User: What surface of this Bacteroidota glutathione peroxidase does my 69-residue minibinder cover?

Target: MKKSALLISILALFSSFTSKAQEKKAPAIEDFYALSFNTITGEKFDFKQLKGKKVLIVNTASKCGFTPQFKDLEELHKKFGNQLVVLGFPSNDFLNQDPGTNSEIQSFCELNYGVTFQMMEKSSVKGKNKSAVYQWLTDPSKNGWCKQEPSWNFNKYLIDENGNLLGHFGSKVKPLSEEIISLL

Starting binder: RRRERHRRRVYKLRKPVLYVFEEAYEDVKELREAVGDGGEFAEELDAILEILMEIMEVLMNIFNELEAL

The predicted pose of the binder on its target:
């Protein structure tokens, strides 16, 4: 009797714990696929085309100590391109480390790192002037749970195939790390 | 010739030098978040973050000037 009650109590605690963890990462409230953004060449990119694929969103810079991560992001794109879309969001928000024009940034990425994944128009990723995409990524009333702004260049946000935010990862989490690969 | 060699050395040093301070900044920021507002040493950690930012700003200016020569 007491052994059975203890086992039931442990199982109840485990179930309660797992339920709370699921509630902490609630599904998206505003539709991720209703977003759009301009590409680095100025064309409209409608997020509806992302349905059914995981999406890795990364804020980038050309003059950062983390800039070599472009190479690993390209490797992710090539290795997982049938199930993952990588989107690069250039920003000058962190120490003016991406001062170039969209054309200069595009050329830099192509020439130095062979980038073929989609680069977007340079924009703000933090503070009150951040873009609608980063408003969604950083507002729990929109994405369901995450309030974390990018802490520096090369922060990552992973969205699942249904438009729900799965995670945020800081600059030090490399694109090919187990933390990211295990969720693809 | 001597100027070109100097410029190549400066260019190669930007990333590893910035990386050291950028990594430290991210680590201290993670620690600051873990202690929370009003936590032990929160004010000291905020001061360290400001110092790291100033160092990186000066280094960015130095590299930009040297690379323009």
């Amino acid at each position: 009797m007491k052994k059975s009650a203890l086992l039931i109590s442990i199982l109840a605690l485990f179930s309660s714990f797992t339920s709370k963890a699921q509630e902490k990462k609630a599904p998206a409230i505003e539709d991720f696929y209703a977003l759009s953004f301009n590409t680095i060449t100025g064309e409209k990119f409608d997020f509806k085309q992302l349905k059914g694929k995981k999406v890795l969103i990364v804020n980038t810079a050309s003059k950062c100590g983390f800039t070599p991560q472009f190479k690993d992001l390209e490797e992710l794109h090539k290795k997982f391109g049938n199930q993952l879309v990588v989107l690069g969001f250039p920003s000058n928000d962190f120490l003016n480390q991406d001062p170039g024009t969209n054309s200069e940034i595009q050329s830099f990425c192509e020439l130095n790192y062979g980038v073929t994944f989609q680069m977007m128009e340079k924009s703000s990723v933090k503070g009150k002037n951040k873009s609608a995409v980063y408003q969604w990524l950083t507002d729990p009333s929109k994405n369901g749970w995450c309030k974390q702004e990018p802490s520096w260049n090369f922060n990552k946000y992973l969205i699942d195939e249904n438009g729900n935010l799965l995670g945020h990862f800081g600059s030090k989490v490399k694109p090919l790390s187990e933390e990211i690969i295990s969720l693809l | 010739r001597r100027r070109e060699r100097h410029r190549r050395r400066v260019y190669k040093l930007r990333k590893p030098v910035l990386y050291v301070f950028e990594e430290a900044y991210e680590d201290v920021k993670e620690l600051r978040e873990a202690v929370g507002d009003g936590g032990e040493f929160a004010e000291e950690l905020d001061a360290i973050l400001e110092i790291l930012m100033e160092i990186m700003e000066v280094l960015m200016n130095i590299f930009n000037e040297l690379e323009a020569l």

Reply: It covers a patch centered on the target's Gly65, Phe66, Leu95, Gln97 and Trp152, bordered by Lys63, Pro68, Ser151 and Lys172. The binder's first helix runs across this patch, while its second rests against Leu95, Gln97 and Trp152. All structures and binding changes here are computed from models of the interface, not measured.

User: Call the best design so far the parent, and compare each candidate with it. What does Y11L+M56W do?

Reply: It is a far poorer predicted binder. In the parent, binder Tyr11 grazes target Asn112, and binder Met56 lies against target Leu95 and Trp152. The candidate cannot be placed reliably. Tryptophan may crowd that space, but the two mutations' effects cannot be separated.

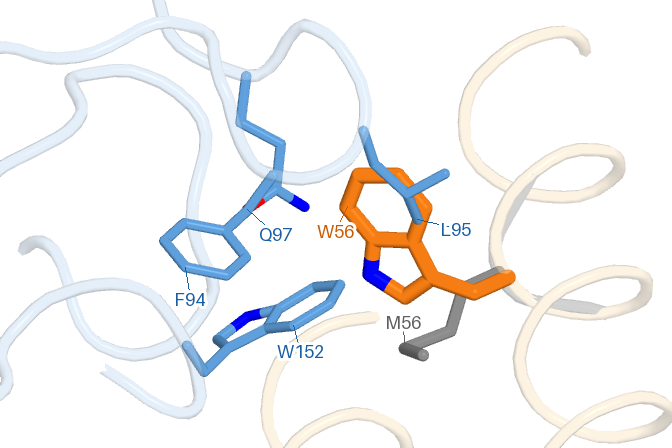
M56W overlaid on the parent's pose near target Phe94, Leu95, Gln97 and Trp152, with the old side chain gray, the new one orange and target residues blue. Here and below, any dashes link polar atoms that lie close in one sampled model; the text follows the consensus of the predictions, so the two can differ.

User: What about K29N?

Reply: Predicted binding is about the same. Binder Lys29 hydrogen-bonds to the backbone of target Ser151, which the shorter asparagine hardly reaches. Binder Glu26 gains a hydrogen bond to the backbone of target Ser171, perhaps compensating. The parent keeps its lysine.

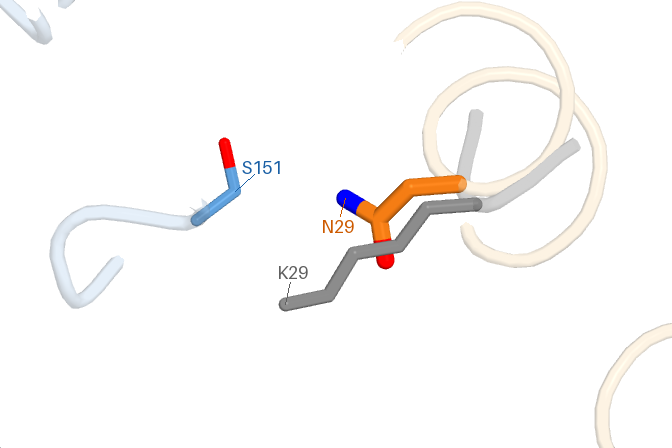
K29N beside target Ser151.

User: And Y25F?

Reply: This is computed to be neutral, so the parent stands. Either ring rests against target Trp152, suggesting that the tyrosine's hydroxyl adds little.

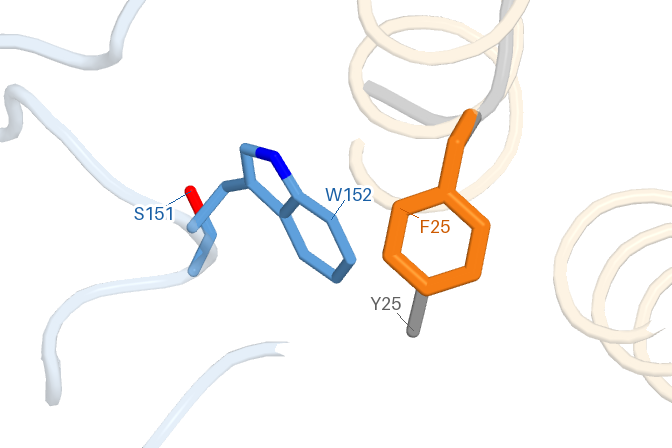
Y25F with target Ser151 and Trp152.

User: How does E33T+M56L fare?

Reply: It is expected to reduce affinity greatly. Binder Glu33 only brushes target Gln148 in the parent, and the candidate has no dependable pose. Branched leucine may fit target Leu95 and Trp152 less well than flexible methionine, though neither mutation is tested alone.

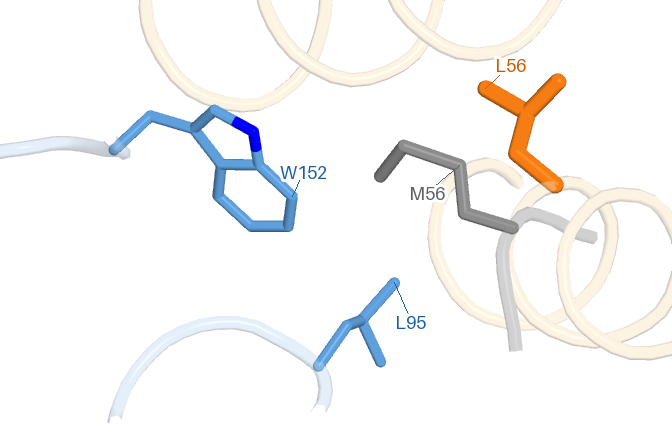
M56L overlaid on the parent's pose, with target Leu95 and Trp152.

User: What happens with E22D?

Reply: It is predicted to diminish binding sharply. Binder Glu22 hydrogen-bonds to the target's Gly65 backbone and Gln97, while nestling against Phe66 and Trp152. Aspartate keeps the charge but is one carbon shorter, and it yields no clear placement, so reach probably matters here.

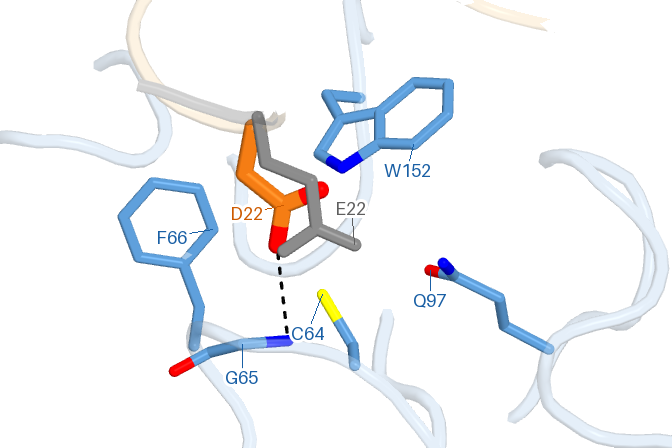
E22D among target Cys64, Gly65, Phe66, Gln97 and Trp152.

User: And E57F, on the second helix?

Reply: That is computed to be highly unfavorable. Binder Glu57 leans on target Leu95. Phenylalanine might seem a natural partner for leucine, but the modelled complex becomes uncertain, and the contacts do not explain why.

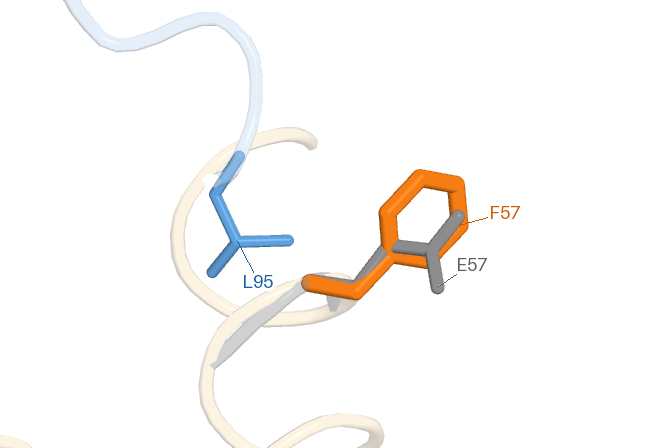
E57F overlaid on the parent's pose beside target Leu95.

User: What does R1Q+Y19G do?

Reply: This candidate is expected to be a much weaker binder, and its position is unresolved. Binder Arg1 has no lasting target contact, whereas binder Tyr19 covers target Gly65 and Phe66. Glycine removes that ring and tends to destabilize helices, making Y19G the likelier cause, although it is not isolated.

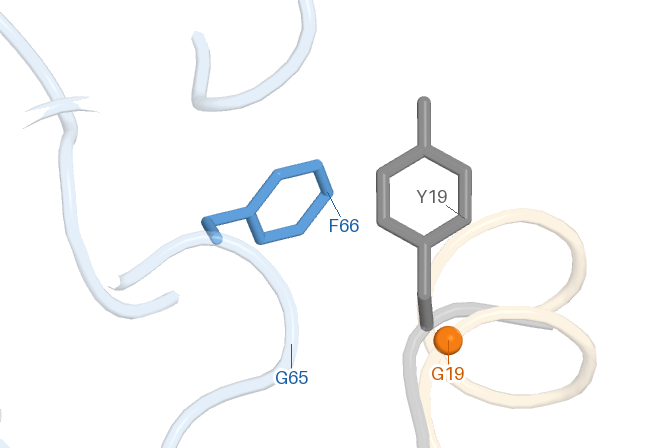
Y19G overlaid on the parent's pose, with target Gly65 and Phe66.

User: How about L18N?

Reply: It is a poorer predicted binder. Binder Leu18 lightly touches target Lys63, Gly65 and Gln97, and with asparagine no trustworthy pose emerges. A short polar side chain may suit this spot poorly, or may weaken the helix.

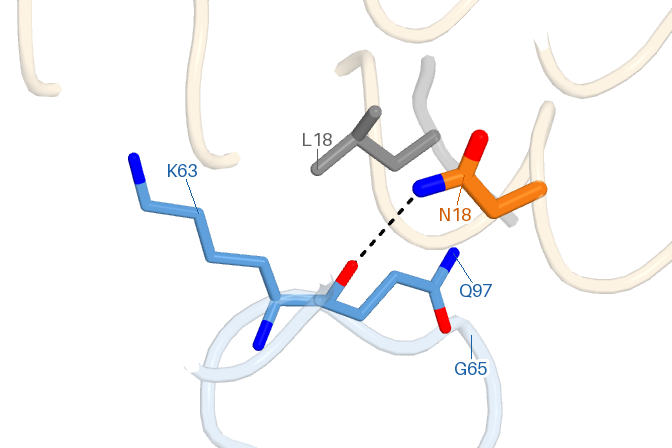
L18N near target Lys63, Gly65 and Gln97.

User: And L18M?

Reply: It is predicted to boost binding, and this candidate becomes the parent. Methionine also makes only light contact, still with target Gly65 and Gln97 but now with Leu95 in place of Lys63. Elsewhere, binder Tyr11 gains a hydrogen bond to target Tyr113, and binder Met60 meets target Lys63. A flexible nonpolar chain may let its neighbors settle better.

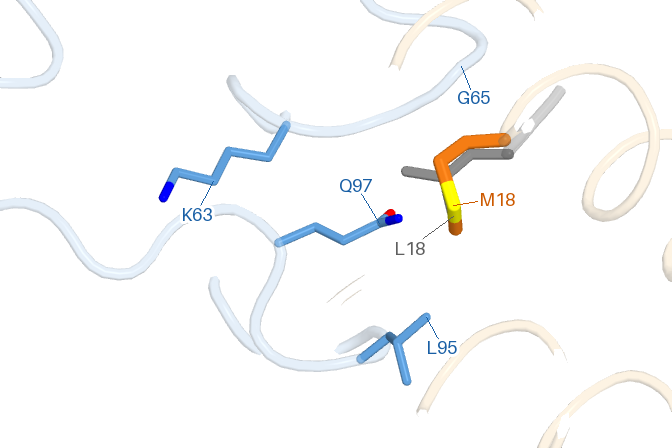
L18M with target Lys63, Gly65, Leu95 and Gln97.

User: What comes of E57Y?

Reply: Affinity is expected to be greatly reduced. Tyrosine lies against target Leu95 as glutamate does, but binder Tyr11 loses its hydrogen bond to target Tyr113. Together with E57F, this suggests that aromatic rings are poorly accommodated at this position.

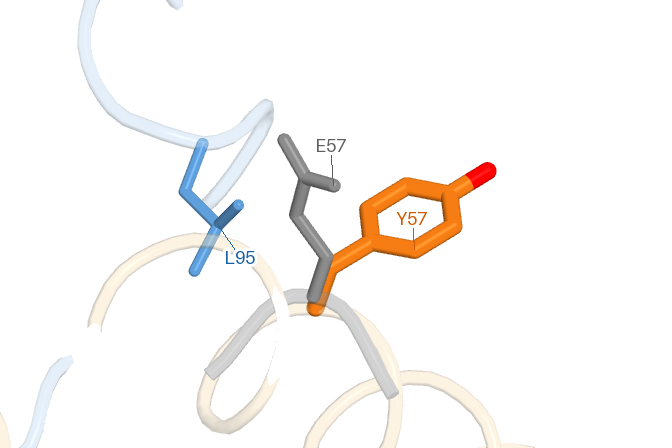
E57Y beside target Leu95.

User: What about M18I+Y25E?

Reply: The pair is computed to be strongly unfavorable, with no reliable arrangement on the target. Isoleucine puts a branched chain where binder Met18 skims target Gly65, Leu95 and Gln97, and glutamate replaces the ring against target Trp152 with a charge. Either or both could be responsible.

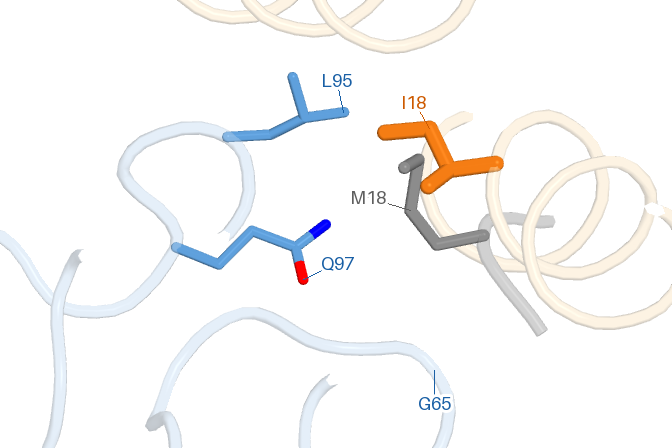
M18I near target Gly65, Leu95 and Gln97.

User: How does E23T+E57R compare?

Reply: It is a better predicted binder, and both mutations carry forward. Binder Thr23 keeps the glutamate's contact with target Lys172, while binder Arg57 only grazes target Leu95, where glutamate sat more closely. These contacts offer no clear reason for the gain, and neither mutation can take the credit alone.

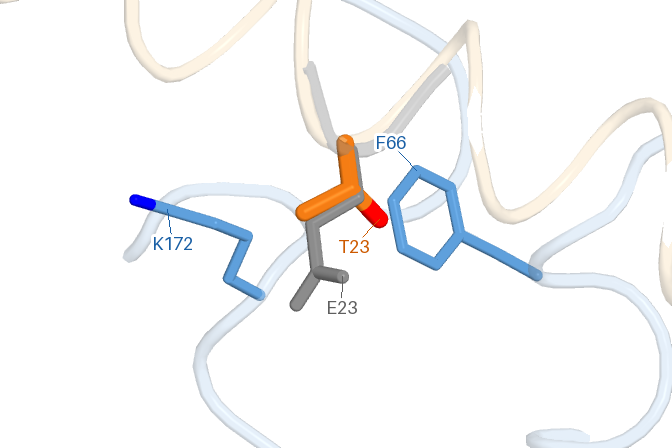
E23T with target Phe66 and Lys172.

User: And K15I?

Reply: It is expected to enhance affinity and joins the parent. Both side chains rest on target Pro68, but isoleucine is wholly nonpolar and plausibly suits that ring better. The gain comes even though target Lys63 loses its contact with binder Met60 and a hydrogen bond to binder Asn64.

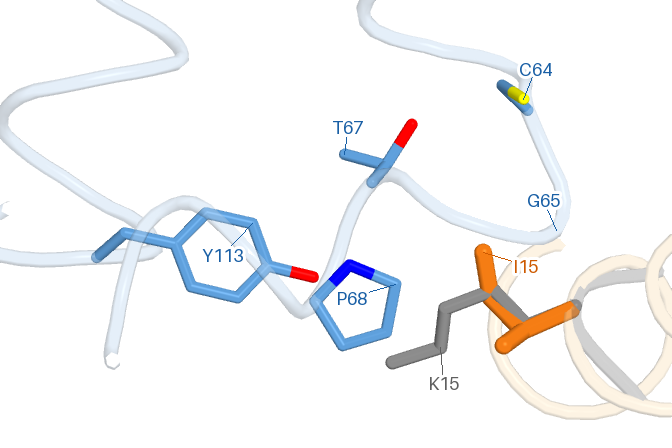
K15I among target Cys64, Gly65, Thr67, Pro68 and Tyr113.

User: What does R14W do?

Reply: It leaves predicted binding essentially unchanged and is not kept. Binder Arg14 lies against target Lys63, bringing positive charges together. Tryptophan removes that pairing but finds no consistent contact itself. Meanwhile, binder Tyr11 hydrogen-bonds to the backbone of target Ser62, binder Ile15 reaches target Gly65, and binder Phe63 meets target Lys63. Gains and losses may cancel.

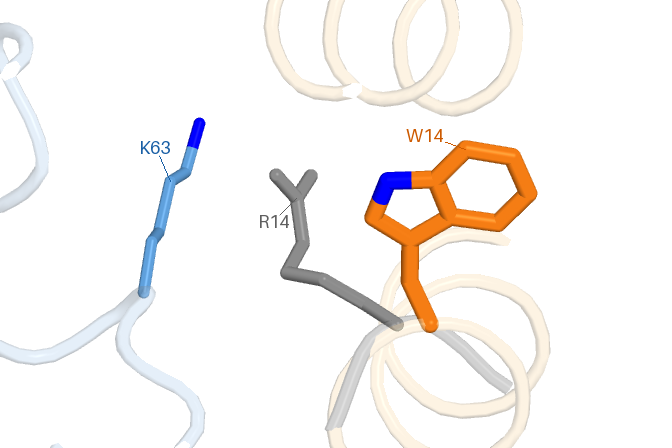
R14W beside target Lys63.

User: How about P16E+D27S?

Reply: This is computed to be favorable, so the candidate becomes the parent. Binder Ser27 hydrogen-bonds to target Lys172, replacing the aspartate's salt bridge. Binder position 16 has no regular target contact either way, but removing proline may steady the first helix. Binder Tyr11 gains a hydrogen bond to the backbone of target Ser62, binder Ile15 adds contact with target Gly65, and binder Met60 leaves target Leu95. Each mutation's share is unknown.

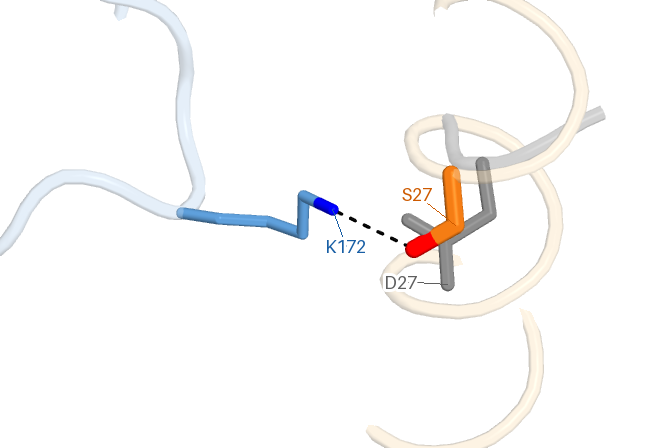
D27S beside target Lys172.

User: What happens with I15Y?

Reply: It is expected to be a weaker binder, so isoleucine stays. Tyrosine trades contact with target Gly65 and Pro68 for target Lys63, Cys64 and Thr67. It also hydrogen-bonds to the backbone of target Ser62, while binder Tyr11 loses its own bond there. The new contacts apparently do not repay those surrendered.

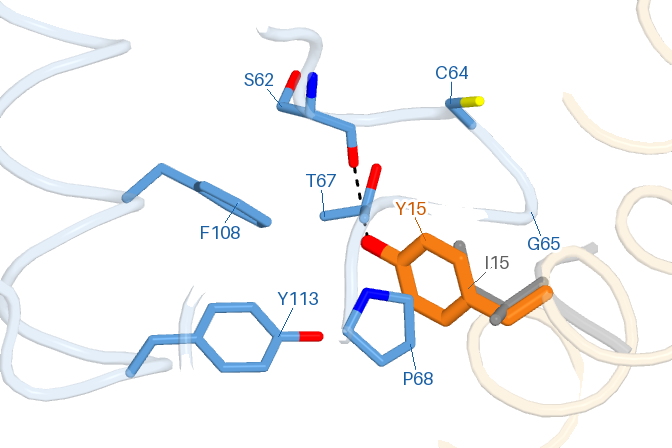
I15Y with target Ser62, Cys64, Gly65, Thr67, Pro68, Phe108 and Tyr113.

User: And Y19F?

Reply: Predicted affinity holds about level, and the parent keeps tyrosine. Phenylalanine covers target Gly65 and Phe66 as tyrosine does, so the hydroxyl appears dispensable.

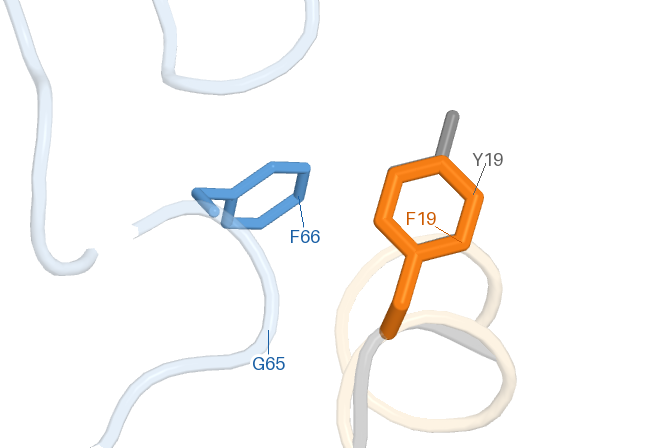
Y19F with target Gly65 and Phe66.

User: Which design comes out best overall?

Reply: The one carrying K15I+P16E+L18M+E23T+D27S+E57R. It is a far better predicted binder than the start, and its interface is modelled with confidence.

Its sequence: RRRERHRRRVYKLRIEVMYVFETAYESVKELREAVGDGGEFAEELDAILEILMEIMRVLMNIFNELEAL

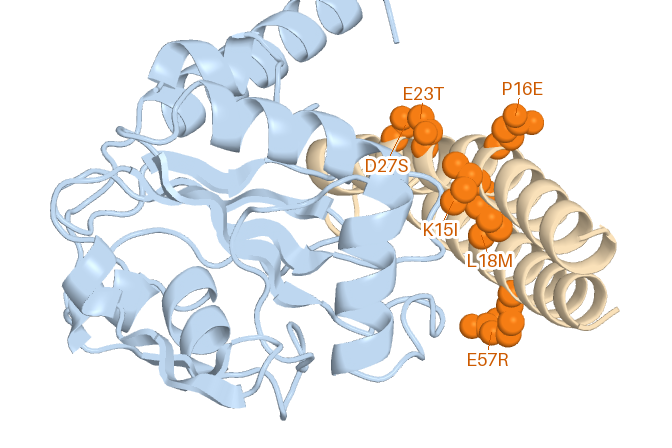
The whole final complex, with the target pale blue, the binder pale orange and side chains that differ from the start as orange spheres.

User: So what does this target want from a binder?

Reply: At the center, the predictions favor glutamate at binder position 22, long enough to reach the target's Gly65 backbone and Gln97. Flanking it are aromatic rings at binder positions 19 and 25, against target Phe66 and Trp152 respectively, where tyrosine and phenylalanine serve about equally. They also favor isoleucine at binder position 15, over target Pro68, and methionine at binder position 18. From the second helix, binder Met53, Met56 and Met60 together cover target Leu95, Trp152 and Gln97, though none is tested alone.

The rim of the favored design is largely polar. Binder Thr23, Ser27 and Glu30 surround target Lys172, binder Glu26 hydrogen-bonds to target Ser151 and Ser171, binder Tyr11 bonds to target Ser62 and Tyr113, and binder Glu67 forms a salt bridge with target Lys63.

On the binder, the predictions argue against aspartate at 22, asparagine at 18, tyrosine at 15, and phenylalanine or tyrosine at 57. More tentatively, since the evidence comes from paired mutations, they favor keeping Met56 and the rings at 19 and 25, and avoiding proline or glycine within the first helix.